# Nanobody substitutions against a Lentzea anti-sigma factor antagonist

The target, an anti-sigma factor antagonist from Lentzea (possibly a single domain of it): MRMSEHVPDVPDSVTATEVDGVPVVRVTGEVDEHTVEPIRSALTAQFDRHSPAIVLDLCATTFFGSTGLSVLVESQQRAENQDVVFAVVAPQRAVLRPMAVTGVDRVVHVHQTLPDALAAVRIQLVS

The starting nanobody, numbered sequentially along its chain: QVQLVESGGSLVQPGGSLRLSCAASGRTRSVNIIGWFRQAPGKEREFVAAIRLLNLRTNYADSAKGRFTLSRDNTKNTVYLQMNSLKPDDTAVYYCAARRRSGFSTEPEDYDYWGQGTQVTVSS

This is the structural model for those sequences.
């Protein structure tokens, strides 16, 4: 048994990395009251570093509850206060529908893919 | 400080088309929304359309839906308002405006920076 062993479910995780100098916080699994604080902490760490942009990648998120929506709004507000470009990646209905129902999608910048978000961030930062 | 310059206003016949441009310069990183407003003689400035720059989501006034389209130049801070099926009622000075907050607004007082305006006249 080796090579290509597949785990049926990926554990919940929050990772921070950089893609072409842009911080990307990636969330895997469920976003709820039990998992939200590591996400909030990761985002806060990026804001504390005063990066000119932050991308929150939710494409591997399987559930997105009201605590996730609160983090999006809080992060957008902080981005505005710090003159930071904040973008969210979420192609899936599990994230898009709660955002649409609550109107959060009118406030937070959502993109279909990470490359699309990074391209948009690059255009905004050049200005 | 953000500077906005509108261009493209002209005289056109009813049913015609016109494309307005809004070029933004200065500290544009802090601008989340570009909106278009218009003011006809003797009337208040009214909302036409707005675009959120980062993800290109748009919001249109009822009078603009189906006839006007907002877009952004992928390589610069220029927003276009494509106006089709123009009517005499569309005659106005058109202004672009920039909003630092990311939420859409139809209220002129919620916009932080304004251009000088460009005249659009629709008559035969």
């Amino acid at each position: 048994m080796r090579m290509s062993e597949h785990v049926p479910d990926v554990p919940d995780s929050v990772t921070a990395t950089e893609v072409d100098g842009v911080p990307v916080v990636r969330v895997t699994g469920e976003v709820d009251e039990h998992t939200v604080e590591p996400i909030r902490s990761a985002l806060t760490a990026q804001f504390d570093r005063h990066s000119p942009a932050i991308v929150l990648d939710l494409c591997a998120t399987t559930f997105f509850g009201s605590t996730g929506l609160s983090v999006l709004v809080e992060s957008q507000q902080r981005a505005e206060n710090q003159d930071v470009v904040f973008a969210v990646v979420a192609p899936q209905r599990a994230v898009l529908r709660p955002m649409a129902v609550t109107g959060v999608d009118r406030v937070v910048h959502v993109h279909q893919t990470l490359p699309d978000a990074l391209a948009a961030v690059r255009i905004q930062l050049v200005s | 400080q953000v500077q906005l310059v509108e261009s493209g206003g002209s005289l056109v016949q009813p049913g015609g088309s016109l494309r307005l441009s809004c070029a933004a310069s200065g500290r544009t990183r802090s601008v989340n929304i570009i909106g278009w407003f218009r003011q006809a003689p003797g009337k208040e400035r009214e909302f036409v359309a707005a675009i959120r720059l980062l993800n290109l989501r748009t919001n249109y006034a009822d009078s603009a839906k189906g006839r006007f389209t907002l877009s952004r130049d992928n390589t610069k801070n220029t927003v276009y308002l494509q106006m089709n099926s123009l009517k005499p009622d569309d005659t106005a000075v058109y202004y672009c405006a920039a909003r630092r907050r990311s939420g859409f607004s139809t209220e002129p007082e919620d916009y932080d920076y304004w251009g000088q305006g460009t005249q659009v006249t629709v008559s035969s």

All structures and binding effects described here were computed, and none was measured.

## 1. Ser102Lys

Ser102Lys, in CDR3, made predicted affinity much lower. The serine had hydrogen-bonded to the target's Gln76, Glu80 and Val107 backbone, whereas the mutant could not be placed confidently. Lysine is probably too long for this close polar fit, so the starting design remained the incumbent.

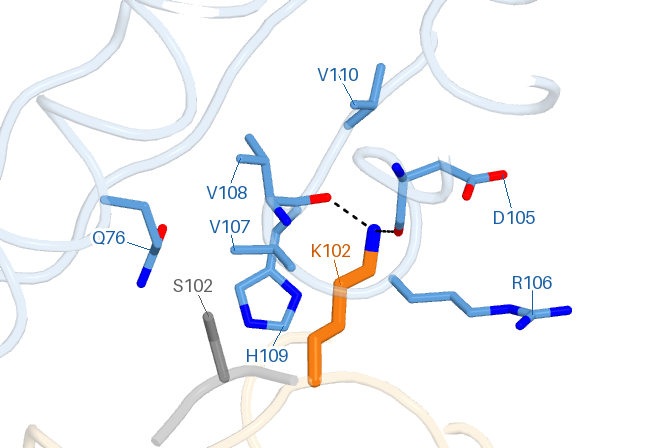
Ser102Lys near target Gln76 and Val107, with the old side chain gray, the new one orange and target residues blue. Here and below, any dashes link polar atoms that lie close in one sampled model; the text follows the consensus of the predictions, so the two can differ.

## 2. Asn55Asp

Predicted affinity was higher with Asn55Asp in CDR2, and this mutant became the incumbent. Both side chains packed on the target's strand residue His109, and the binder's Arg57 gained packing on target Asp105. A carboxylate may suit the neighboring histidine, though the contacts do not establish that.

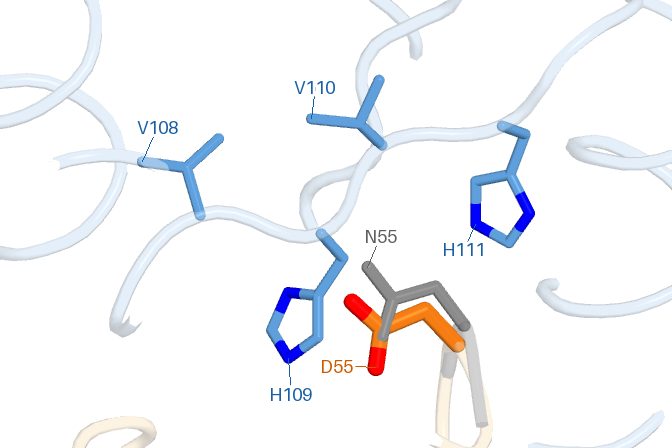
Asn55Asp beside target His109 and His111.

## 3. Leu54Val

Leu54Val in CDR2 gave much lower predicted affinity and was dropped. Leucine had rested on the target's Val85, Ala87, His109, Ala120 and Val121, where strands meet a helix. Valine yielded no reliable pose, perhaps because it is too short to reach into this largely nonpolar patch.

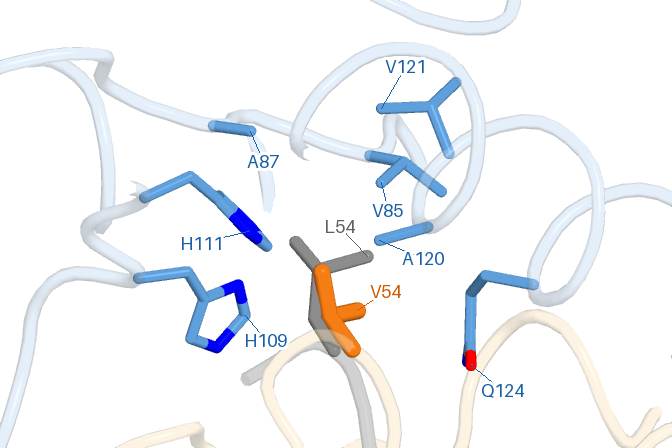
Leu54Val among target Val85, Ala87, His109, Ala120 and Val121.

## 4. Asn32His

With Asn32His in CDR1, predicted affinity was lower and the incumbent stood. Histidine kept asparagine's hydrogen bond to target His109 and added packing on Glu80, but the binder's Arg100 lost its salt bridge to target Asp83. The ring may have crowded this polar junction.

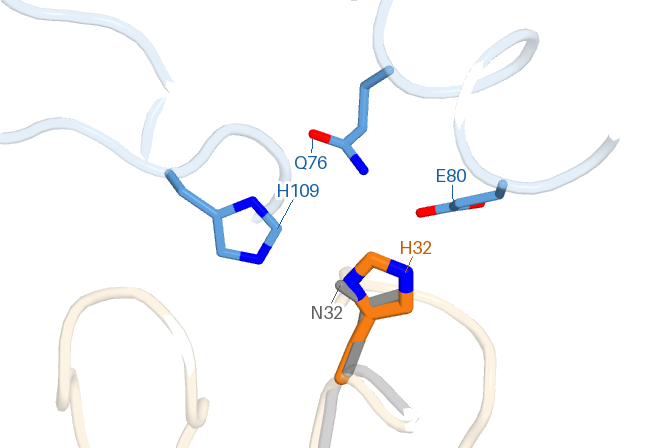
Asn32His with target Gln76, Glu80 and His109.

## 5. Asn32Asp

Asn32Asp also had lower predicted affinity than the incumbent and was discarded. Aspartate still bonded to target His109 but brought negative charge close to Glu80, a likely source of repulsion. The salt bridge to target Asp83 passed from the binder's Arg100 to its Arg29.

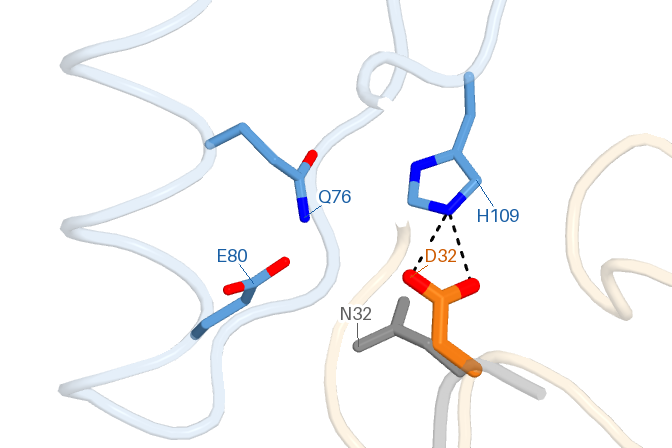
Asn32Asp with target Gln76, Glu80 and His109.

## 6. Ser30Tyr

The CDR1 substitution Ser30Tyr left predicted affinity lower and was not kept. Tyrosine packed on the target's loop residue Asp83, which serine had only grazed. The neighboring binder Arg29, however, lost its hydrogen bond to the Asp83 backbone and its packing on Val85, suggesting that the ring displaced a more useful residue.

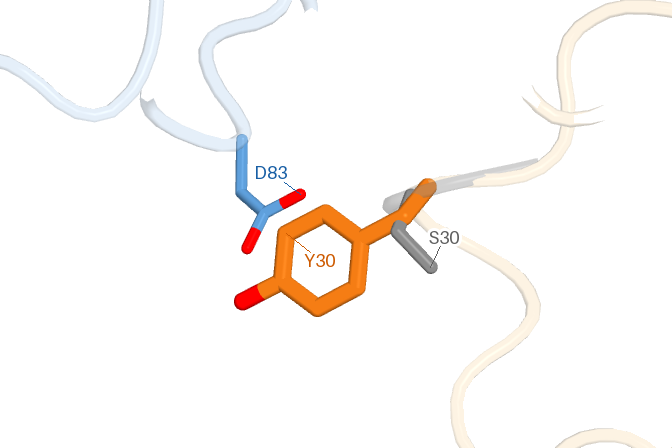
Ser30Tyr beside target Asp83.

## 7. Gly26Pro, Thr28Tyr and Ser102Phe

Predicted affinity was much lower with Gly26Pro and Thr28Tyr in CDR1 plus Ser102Phe in CDR3, and all were discarded. In the incumbent, Gly26 had brushed target Ser127, the Thr28 backbone had bonded to Gln124, and Ser102 had bonded to Glu80 and Val107. No dependable pose emerged. Phenylalanine cannot reproduce serine's side-chain hydrogen bonds, but its share of the loss is unknown.

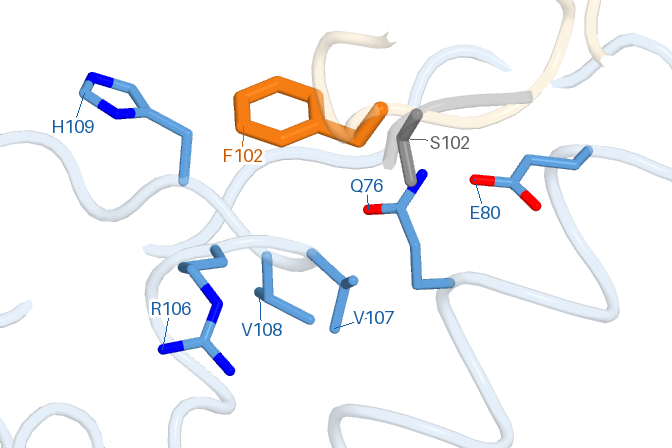
Ser102Phe near target Gln76, Glu80 and Val107.

## 8. Val31His

Val31His in CDR1 led to much lower predicted affinity, leaving the incumbent in place. The backbone hydrogen bond from this position to target Gln124 disappeared. Farther away, binder Leu54, Arg100 and Ser102 lost contacts with target Ala87, Asp83 and Val107, respectively, despite new bonds from Ser30 and Ser102. Valine's side chain may support the loop's shape instead of touching the target.

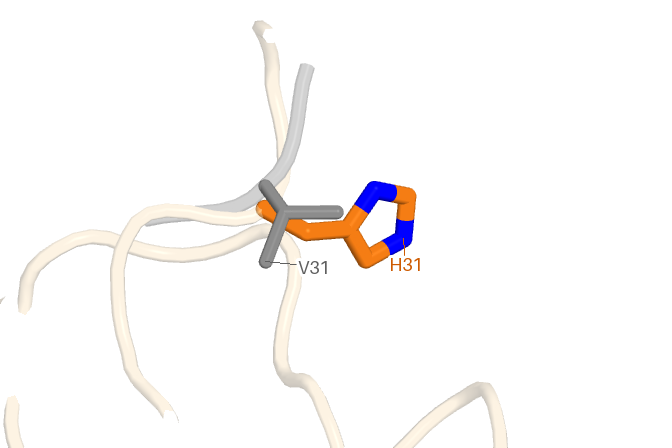
Val31His, with no target residue close enough to draw.

## 9. Arg57Ser

Arg57Ser in CDR2 brought higher predicted affinity and joined Asp55 in the new incumbent. Arginine had formed a salt bridge and other contacts with target Asp105, while serine made no lasting contact. Binder Arg27 and Arg29 gained contacts around target Asn81 and Asp83, as Asn32 and Arg52 lost hydrogen bonds to His109 and Asp105. This exchange does not clearly explain the gain, but the salt bridge appeared dispensable.

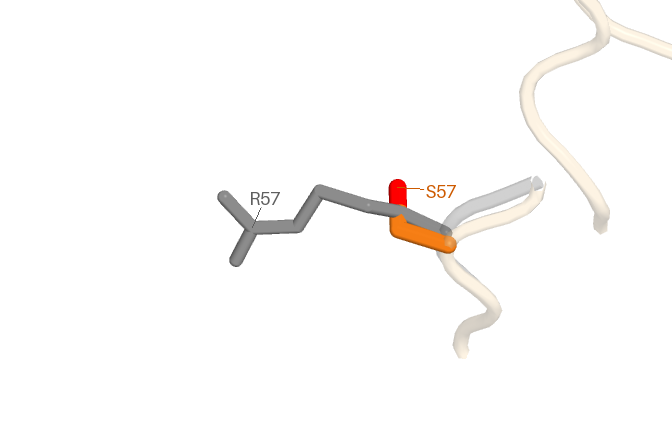
Arg57Ser, with the old binder laid onto the new pose and no target residue close enough to draw.

## 10. Arg27Trp, Asp55Asn and Arg100Lys

Combining Arg27Trp, Asp55Asn and Arg100Lys, one in each CDR, gave lower predicted affinity, and none was retained. The pose shifted, with Trp27 lying on target Ser127 where arginine had met Asn81 and Asp83. Asn55 traded aspartate's hydrogen bond to target His109 for one to the Val110 backbone. Lys100 lacked arginine's salt bridge to target Asp83 and only skimmed Glu80. Losing both arginines from this acidic edge may have mattered, but no substitution was isolated.

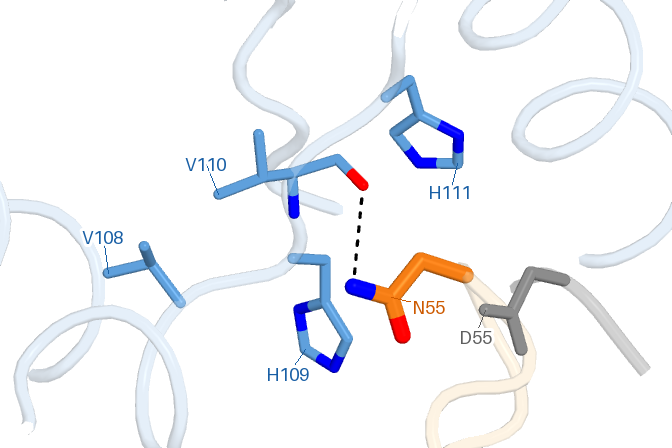
Asp55Asn beside target His109, Val110 and His111.

## 11. Val31Thr

Predicted affinity was much lower for Val31Thr, which was rejected. Its backbone still bonded to target Gln124, but binder Arg27, Arg29 and Ser30 lost hydrogen bonds to target Asn81 and Asp83, despite some gains elsewhere. Threonine is nearly valine's shape, so the result suggests that CDR1 depends on a hydrophobic side chain here.

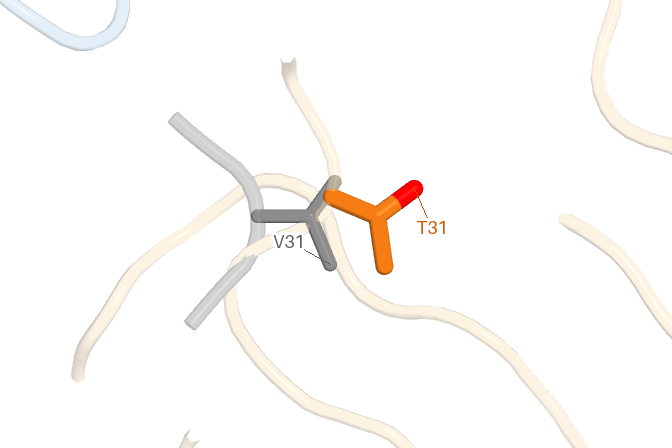
Val31Thr, with no target residue near enough to show.

## 12. Ser30Met, Leu54Ser and Ser102Phe

The mutant carrying Ser30Met, Leu54Ser and Ser102Phe had much lower predicted affinity and went no further. In the incumbent, Ser30 had bonded to target Asp83, Leu54 had packed on Ala120, and Ser102 had bonded to the backbone from Val107 to His109. The mutant had no trustworthy pose, and the loss could not be assigned to any one substitution.

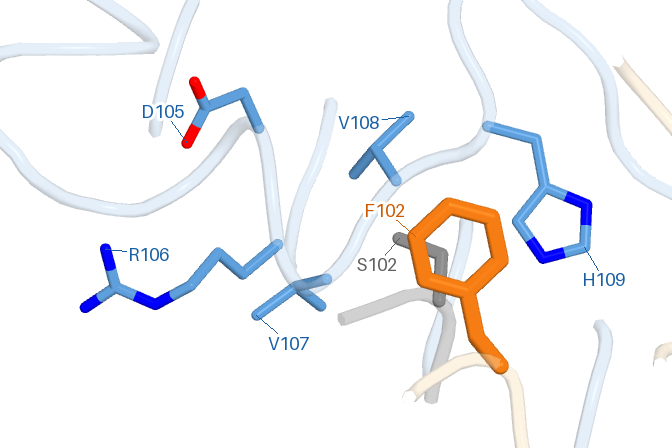
Ser102Phe near target Val107, Val108 and His109.

## 13. Leu54Gln

Leu54Gln left predicted affinity about the same, so the incumbent kept its leucine. Packing on target Ala120 gave way to hydrogen bonds with the Phe86 backbone and His111, while binder Asp55 lost its bond to His109. Unlike valine, glutamine has at least leucine's reach, and its polar contacts may have made up for the lost packing.

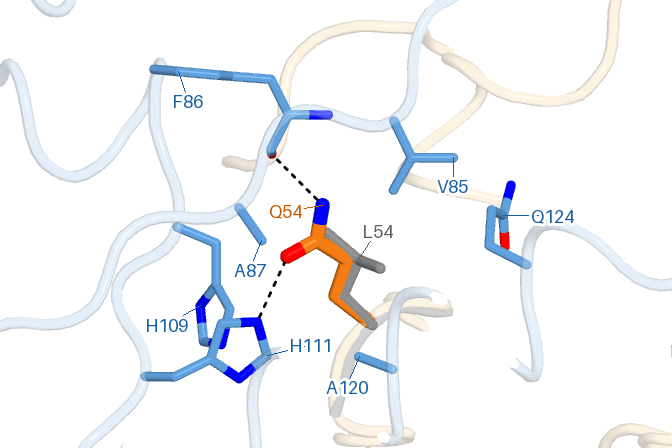
Leu54Gln among target Phe86, His111 and Ala120.

## 14. Ser30Gly

Lower predicted affinity followed Ser30Gly, and the incumbent was unchanged. Serine had packed on and hydrogen-bonded to target Asp83, which glycine hardly reached, and binder Arg27 lost its contacts with Asn81 and Asp83. The serine probably helped hold this incumbent's CDR1 against the target loop.

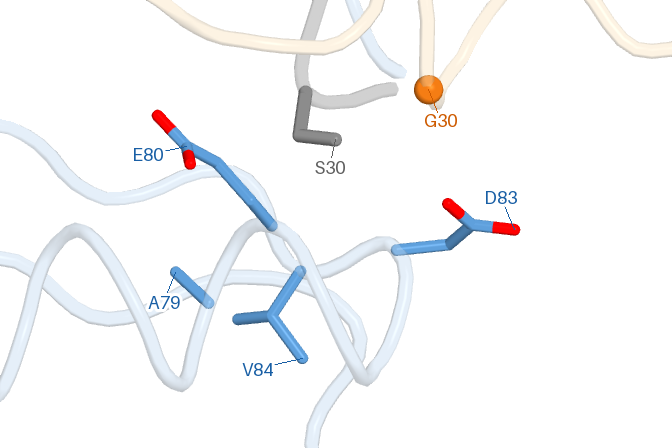
Ser30Gly near target Glu80 and Asp83.

## 15. Ser30Gly, Ser57Arg and Gly103Pro

Together, Ser30Gly, Ser57Arg and the CDR3 substitution Gly103Pro produced higher predicted affinity and a new incumbent. Gly30 again gave up serine's bonds to target Asp83, and Pro103 lost glycine's backbone hydrogen bond with Arg106. The pose shifted, however, and the restored Arg57 bonded to the target's Asp105 backbone. Binder Arg29, Asn32 and Arg52 regained hydrogen bonds to target Asp83, His109 and Asp105, respectively. Proline may have stiffened CDR3, but it was never tested alone. Since Gly30 by itself had been unfavorable, the gain belongs to the combination.

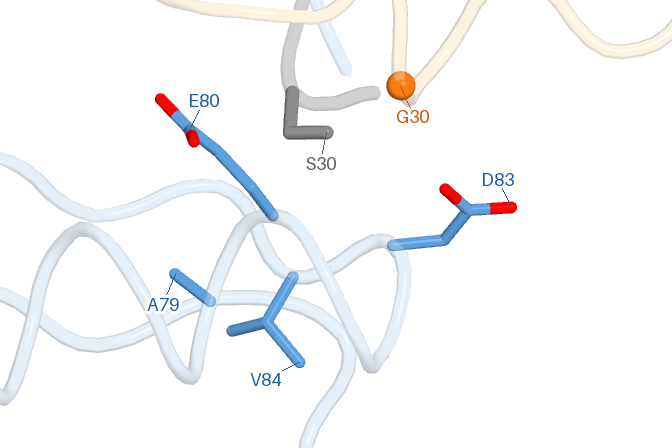
Ser30Gly in the triple mutant, near target Glu80 and Asp83.

## 16. Val31Ile

Predicted affinity was essentially unchanged by Val31Ile, and valine was retained. The backbone hydrogen bond to target Gln124 persisted. Tolerance of isoleucine, in contrast to threonine and histidine, fits a need for an aliphatic side chain that supports the loop.

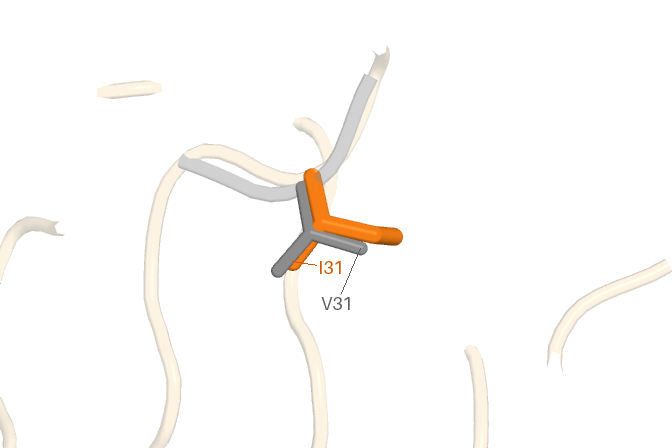
Val31Ile, with no target residue close enough to draw.

## 17. Asn32Asp

Asn32Asp gave lower predicted affinity in this background too, and was set aside. The hydrogen bond to target His109 survived, but the carboxylate again sat near Glu80, and binder Arg100 lost its bond to the Glu80 backbone. The repeated result supports charge repulsion as the explanation.

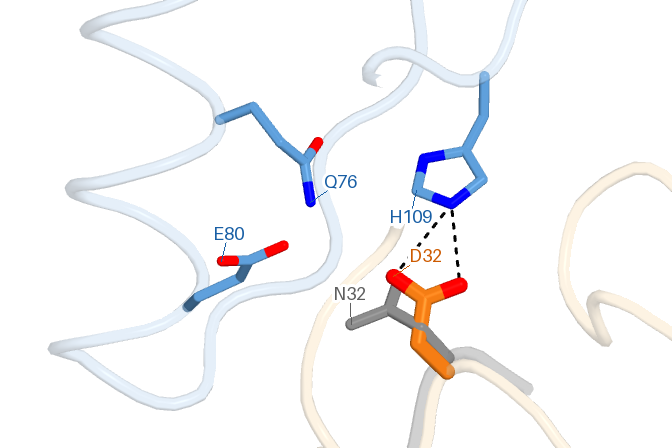
Asn32Asp in the later incumbent, with target Gln76, Glu80 and His109.

## The resulting design

The best design was mutant 15, which differed from the start by Ser30Gly, Asn55Asp and Gly103Pro, with position 57 back at arginine. Its interface was modelled confidently, and its predicted affinity was much higher than the starting nanobody's.

Its sequence: QVQLVESGGSLVQPGGSLRLSCAASGRTRGVNIIGWFRQAPGKEREFVAAIRLLDLRTNYADSAKGRFTLSRDNTKNTVYLQMNSLKPDDTAVYYCAARRRSPFSTEPEDYDYWGQGTQVTVSS

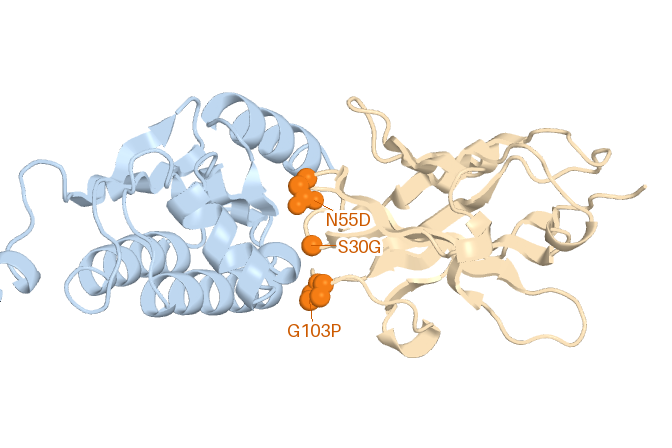
The whole final complex, with the target pale blue, the binder pale orange and the side chains that differ from the start as orange spheres.

## What the predictions favored

The target's acidic edge favored positive partners, with binder Arg100 pairing with Asp83 and Arg101 with Glu80. Nearby, the predictions preferred small, neutral, polar residues: binder Asn32 bonding to target His109, and Ser102 bonding to Glu80 and the Val107 backbone. Aspartate or histidine at 32 is best avoided, as are large side chains at 102, where every mutant lost its confident pose.

The target patch around Val85, Ala87 and Ala120 favored a side chain with reach at binder position 54, where leucine or glutamine served and valine did not. Aspartate was preferred to asparagine at 55, against target His109. Binder Arg52 bonded to the target backbone at Asp105, Arg106 and Val108, although it was never varied, while a salt bridge from position 57 was not required.

In CDR1, the backbones of positions 28, 29 and 31 held target Gln124, and Arg29 lay across Pro52, Val85 and Leu125. The predictions favored valine or isoleucine at 31 and disfavored polar replacements there, as well as tyrosine at 30. Gly30 and Pro103 were favored only in combination with Arg57, so they are best carried as a set.